A minibinder against a DUF7344 domain-containing protein

The starting design is a 67-residue minibinder with three helices, and it lies with its second helix across a largely helical face of its target, a DUF7344 domain-containing protein. All the structures and outcomes here are computed predictions, and none has been measured.

Target sequence: METLTLEAEFEPEAVDRILSALAHEHNRSVLNYFRNSSESRASLDDLADHVATEETSSGLESSEQVAVHLHHAGLPKIADAGILDYDPRTKTARNRDHPLLASSELLAVA

Starting binder: SLPAIARAMRLIRRAVREGDRSGVEWFIGLLLVLAREEGDPRIIRYAERVAREARREYERRARARAQ

Folding the sequences together gives this model.
Amino acid sequence: METLTLEAEFEPEAVDRILSALAHEHNRSVLNYFRNSSESRASLDDLADHVATEETSSGLESSEQVAVHLHHAGLPKIADAGILDYDPRTKTARNRDHPLLASSELLAVA
Amino acid sequence: SLPAIARAMRLIRRAVREGDRSGVEWFIGLLLVLAREEGDPRIIRYAERVAREARREYERRARARAQ
């Protein structure tokens, strides 16, 4: 009976990693992308384009600049938190059904 | 865990104080996930009340800033 407990545990260190990932607005935008998408996979370039397009007020970063930051810092932090998988060799992120990405329907439940 | 829930609540209050709308919503999401992992309906209902009150307080502060 191990299936339910391994995915759900939020120990202090795990929460700290989640908080580190959520602190950066680029990362919040990436997570919004997956939350609103039916696809479980996205390339670094697709994510960078999404982030660059959503930033309207703080800066007009090129998608290339965003991609560099996501590749070296943003996506590794999200992956360290266990919210997505990121393969830096193929530059591909994958949604692994983390509760935070599935939670929009759960948040609507009163 | 209850310590993690308390931490999420502190982060929500900070995000409300700072006017960080994206932070308010993401930390509420974290709070509700953590409350659900506890499995206690009383904790879940409490977390939902905290979330509603935080959103209301955020909106109140946002209107005051537009003043």
């Amino acid at each position: 009976m191990e299936t339910l407990t391994l995915e759900a545990e939020f120990e202090p260190e795990a929460v700290d990693r989640i908080l580190s990932a959520l602190a950066h607005e680029h990362n919040r935008s990436v997570l919004n992308y997956f939350r609103n998408s039916s696809e479980s996979r996205a390339s670094l370039d697709d994510l960078a384009d999404h982030v660059a397009t959503e930033e309207t007020s703080s800066g007009l970063e090129s998608s290339e600049q965003v991609a560099v930051h996501l590749h070296h810092a943003g996506l590794p932090k999200i992956a360290d938190a266990g919210i997505l998988d990121y393969d830096p060799r193929t530059k591909t992120a994958r949604n692994r059904d983390h509760p935070l990405l599935a939670s929009s329907e759960l948040l609507a439940v009163a | 865990s209850l310590p993690a829930i308390a931490r999420a609540m502190r982060l929500i209050r900070r995000a409300v104080r700072e006017g960080d709308r994206s932070g308010v919503e993401w930390f509420i999401g974290l709070l509700l996930v953590l409350a659900r992992e506890e499995g206690d309906p009383r904790i879940i209902r409490y977390a939902e009340r905290v979330a509603r009150e935080a959103r209301r307080e955020y909106e109140r502060r946002a209107r005051a800033r537009a003043q």

On helix 2, W26 sits among target L22, R28, L31, N32, R35 and L100, with a hydrogen bond to N32. F27 and L30 cover the patch around target L19, while V33, L34 and E37 gather at target F10 and R36 rests against target L106. Helix 1 leans on target V15 and L19, the loop residue D20 forms a salt bridge with target R28, and E48 on helix 3 reaches target A110. Each trial changes the binder and is compared with the reference, the best design so far.

The first trial pairs G23S with L32W and is expected to hurt. G23 only grazes target R28 and L32 has no steady partner, yet the variant cannot be placed on the target with confidence. Either larger side chain might cause crowding, but their effects cannot be separated.

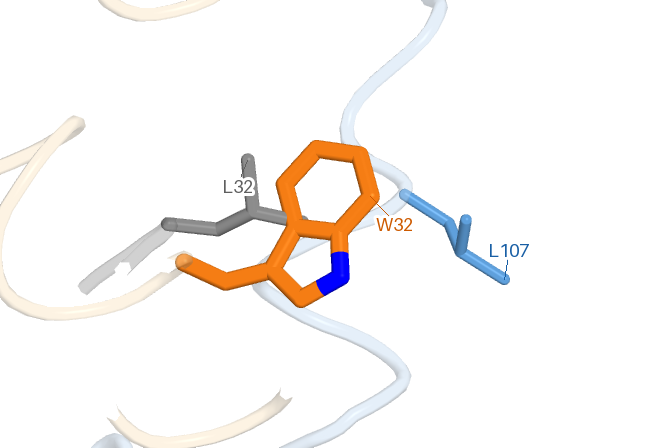
L32W beside target L107, with the old side chain in gray, the new one in orange and the target in blue. These views use one predicted model apiece and draw its polar contacts as dashes; the text goes by what most predictions agree on, which may be fewer bonds.

R36W and E37L together are expected to help. Position 36 leaves target L106 for L6, and position 37 trades target A8 for L6 while keeping F10. Binder L30 also gains contact with F10. This nonpolar corner plausibly prefers hydrophobic side chains to charged ones, though neither swap can take the credit alone. Both enter the reference.

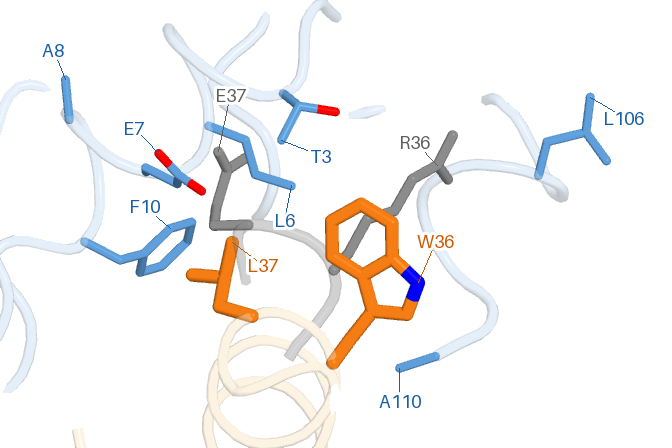
E37L and R36W near target L6, A8, F10 and L106.

Combining G23S with V33Y is expected to hurt badly. V33 lies against target F10 in the reference, but the variant has no reliable bound arrangement to inspect. Tyrosine may be too large there, and the recurrence of G23S makes that swap suspect too.

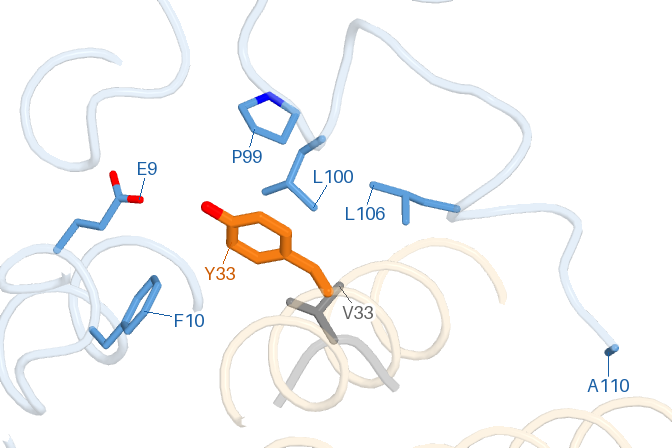
V33Y among target F10, P99, L100 and L106.

Next come V33I and W36R, which are expected to help. Isoleucine keeps target F10 and also reaches L107, while the restored arginine gives up target L6 and just brushes A108. One extra carbon may fill the space at position 33 better, and the tryptophan at 36 appears dispensable. The reference now differs from the start by V33I and E37L.

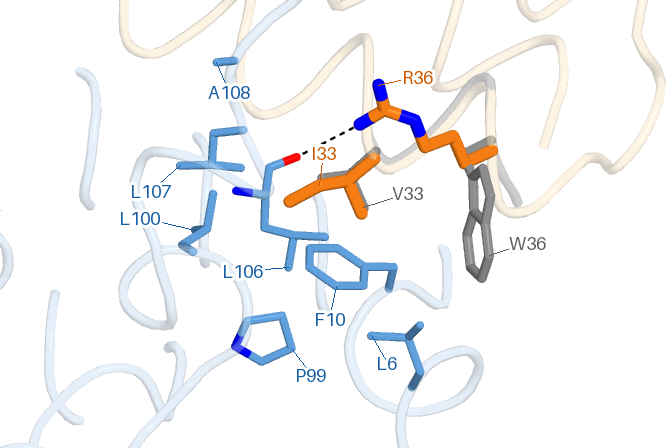
V33I and W36R with target L6, F10, L107 and A108.

S22D with R55M is expected to hurt considerably. S22 hydrogen-bonds to target R28, whereas aspartate makes a salt bridge with it and a hydrogen bond to target N32. Position 55 has no steady contact in either form. The new polar pairings look attractive, but binder I33 loses target L107 and binder L37 loses target E7, so the helix may sit less well.

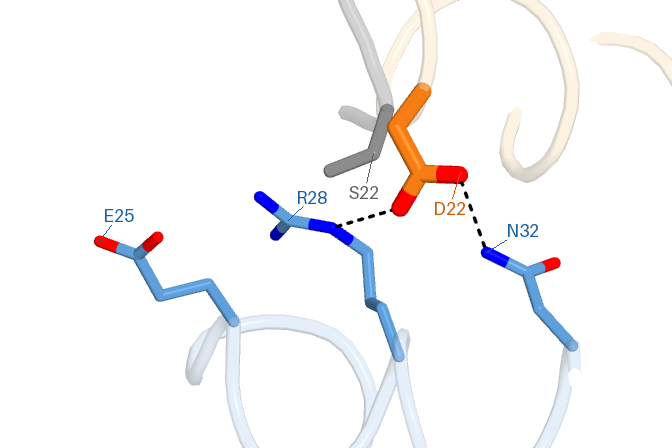
S22D facing target E25, R28 and N32.

When S22D is paired with R7K, the change is again expected to hurt a great deal. Lysine preserves the salt bridge to target D16 and the contact with L19, aspartate again engages target R28 and N32, and binder A4 gains target V15. These contacts do not explain the result. The shared aspartate may pay for sitting near binder D20 and target E25, both acidic, but that is conjecture.

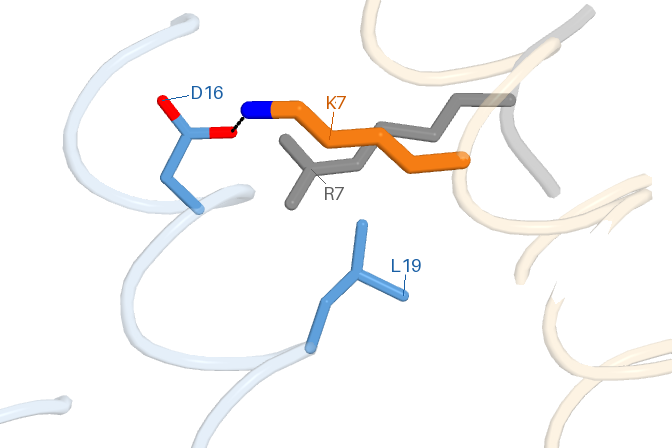
R7K beside target D16 and L19.

The swaps F27L and L30V are expected to make little difference. F27 covers target L19 and L22, while leucine only skims L19. Position 30 exchanges target F10, I18 and L19 for L100. The patch seems to tolerate smaller hydrophobic residues, perhaps because the new contact offsets the losses. The reference keeps F27 and L30.

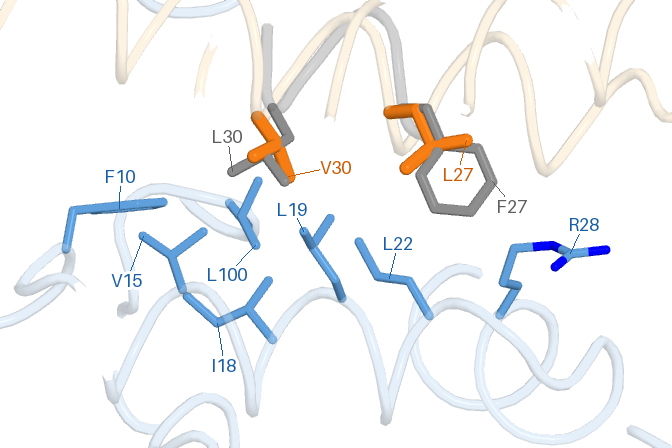
F27L and L30V with target F10, I18, L19, L22 and L100.

Introducing L34Q and L37F is expected to hurt severely. Position 34 goes from light contact with target F10 and V15 to firmer contact with V15 alone. Phenylalanine at 37 retains target E7 and F10 but loses L6, and binder L30 shifts from target F10 to L22. A polar amide in nonpolar surroundings or an ill-fitting ring could be responsible.

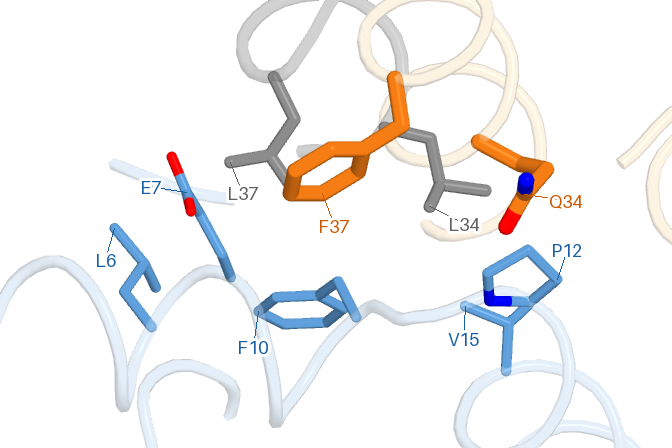
L34Q and L37F near target L6, E7, F10 and V15.

A trial of S22D with L30Y is expected to hurt greatly. In the reference, L30 nestles against target F10, I18 and L19, and S22 bonds to target R28. The variant's placement is too uncertain to read. Tyrosine may overfill that hydrophobic site, although S22D could account for the loss without it.

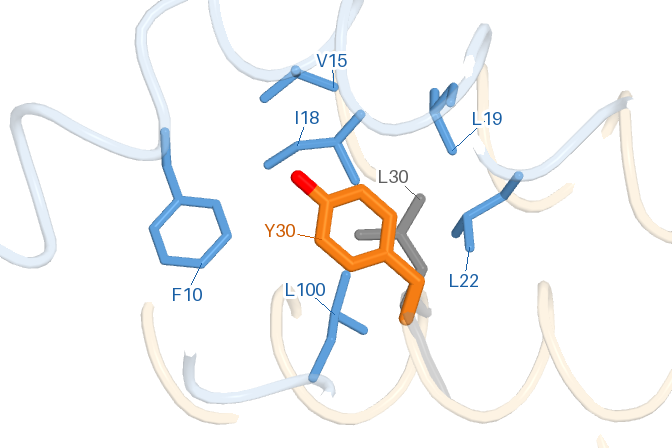
L30Y among target F10, I18, L19 and L22.

On its own, W26F is expected to hurt sharply. Tryptophan spans the pocket between target L22, L31 and L100 and hydrogen-bonds to N32, and with phenylalanine no dependable complex emerges. Here the loss belongs to one swap. The smaller ring has no hydrogen-bond donor, which suggests that the pocket needs the indole's size, its NH or both.

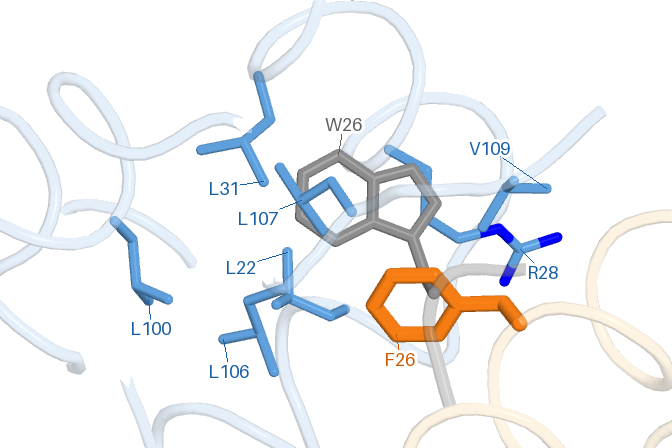
W26F with target L22, R28, L31 and L100.

L34P is expected to leave things about level. Proline settles against target V15, where leucine has only glancing contact with F10 and V15. Binder S1, A8 and L30 gain target P12, L19 and L22 respectively, while W26 loses its packing against target N32 and L30 loses F10. Proline usually strains a helix, so these adjustments may compensate. L34 stays.

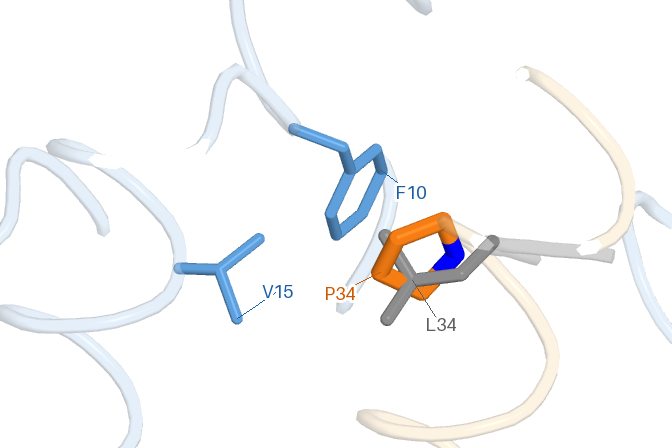
L34P beside target F10 and V15.

The single swap G29L is expected to help. Glycine makes no lasting contact, whereas leucine reaches target L100, S103, L106 and L107. Binder L32 picks up target L106, and I33 trades target L107 for P99 and L100. Leucine probably fills a vacant, mostly hydrophobic space, and it may also steady the helix. G29L joins the reference.

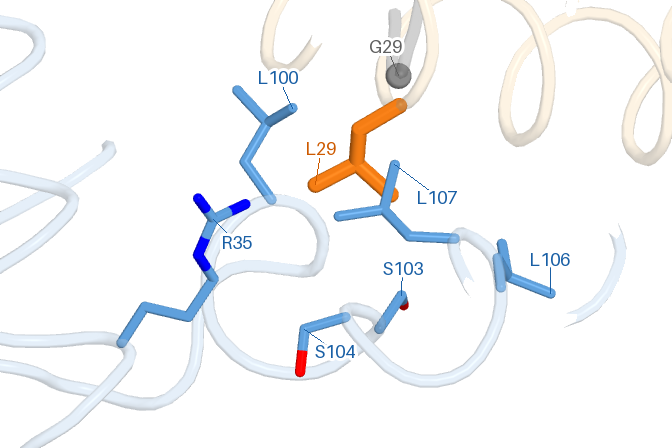
G29L among target L100, S103, L106 and L107.

Together, E25V and R55Y are expected to hurt. Binder E25 only brushes target L107, and valine finds no steady partner. In this reference R55 hydrogen-bonds to the backbone of target L107 and A110, while tyrosine merely rests against A110. Losing those bonds may loosen this edge, since binder L32 and R36 also release target L106, and I33 releases P99.

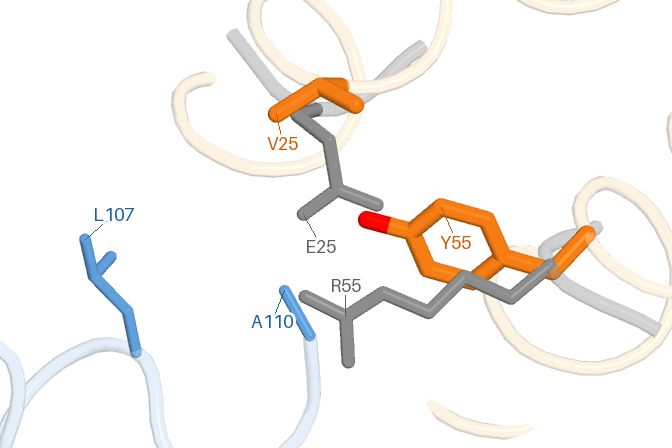
E25V and R55Y near target L107 and A110.

L32G with R52H is also expected to hurt. Glycine gives up target L106 for a faint touch on L107, and histidine loses the contact with target A110. Binder R36 gains a backbone hydrogen bond to target L106, but L29 loses target L107 and R55 loses its backbone bonds. Both swaps plausibly weaken the hold on the target's C-terminal end.

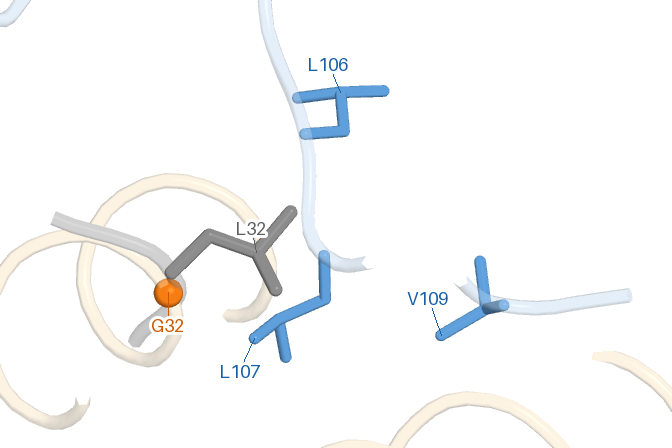
L32G with target L106, L107 and V109.

For L29W with R55M, no real change is expected. Tryptophan keeps target L100, S103 and L107, trades L106 for S104, and hydrogen-bonds to the L100 backbone. Methionine loses the arginine's contacts, and binder L32, I33 and R52 lose target L106, P99 and A110 respectively. Gains and losses may cancel, and neither swap is kept.

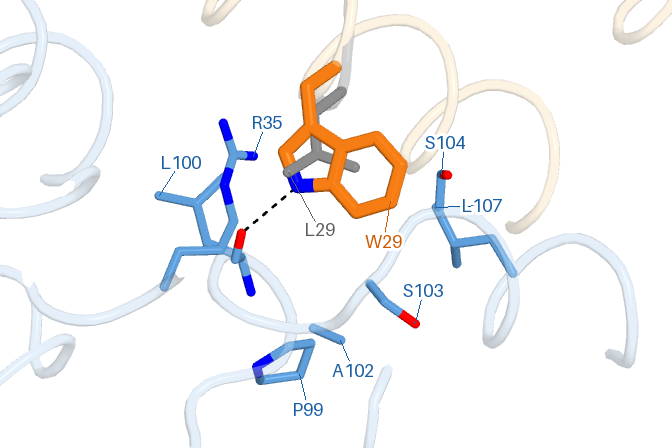
L29W among target L100, S103, S104 and L107.

Y46F is expected to be neutral. Neither ring at this helix 3 position makes steady contact with the target, so the hydroxyl seems to matter little. The reference is unchanged.

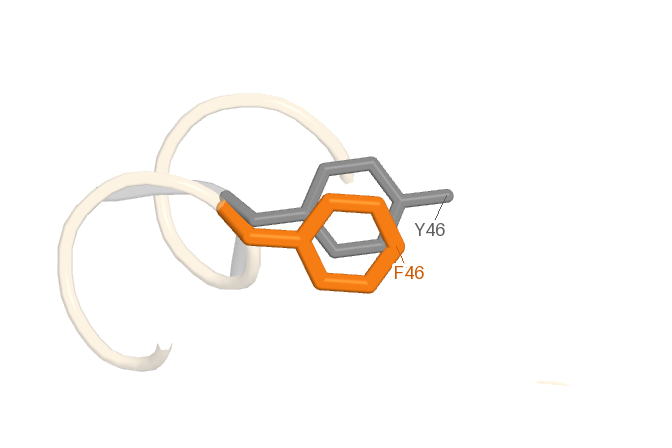
Y46F, with no target residue close enough to be drawn.

The best design overall carries G29L, V33I and E37L. Together these swaps are expected to help greatly relative to the start, and the interface is predicted with confidence.

Final binder: SLPAIARAMRLIRRAVREGDRSGVEWFILLLLILARLEGDPRIIRYAERVAREARREYERRARARAQ

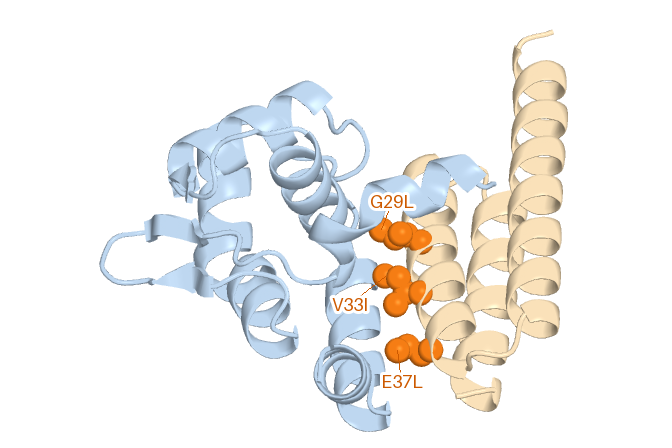
The whole final complex, with the target in pale blue, the binder in pale orange and the side chains that differ from the start as orange spheres.

The predictions favor a continuous hydrophobic face on binder helix 2, anchored by tryptophan at 26 with its hydrogen bond to target N32. Medium-sized aliphatic residues suit much of that face: leucine at 29 against target L100, L106 and L107, isoleucine at 33 between target F10, P99 and L100, and leucine at 37 against target L6 and F10. The evidence is cleanest at 26 and 29, where single swaps isolate the effect. Binder positions 27 and 30 tolerate smaller hydrophobic residues together, and 34 tolerates proline.

Around this core, the favored design pairs binder R7 with target D16, and D20 and S22 with target R28, while binder L32, R52 and R55 hold the target's C-terminal end. The predictions argue against phenylalanine at 26 and, from paired swaps only, against aspartate at 22, serine at 23, tyrosine at 30 or 33, glycine or tryptophan at 32, and glutamine at 34 combined with phenylalanine at 37. They favor filling open hydrophobic space with side chains of fitting size over adding another salt bridge at target R28.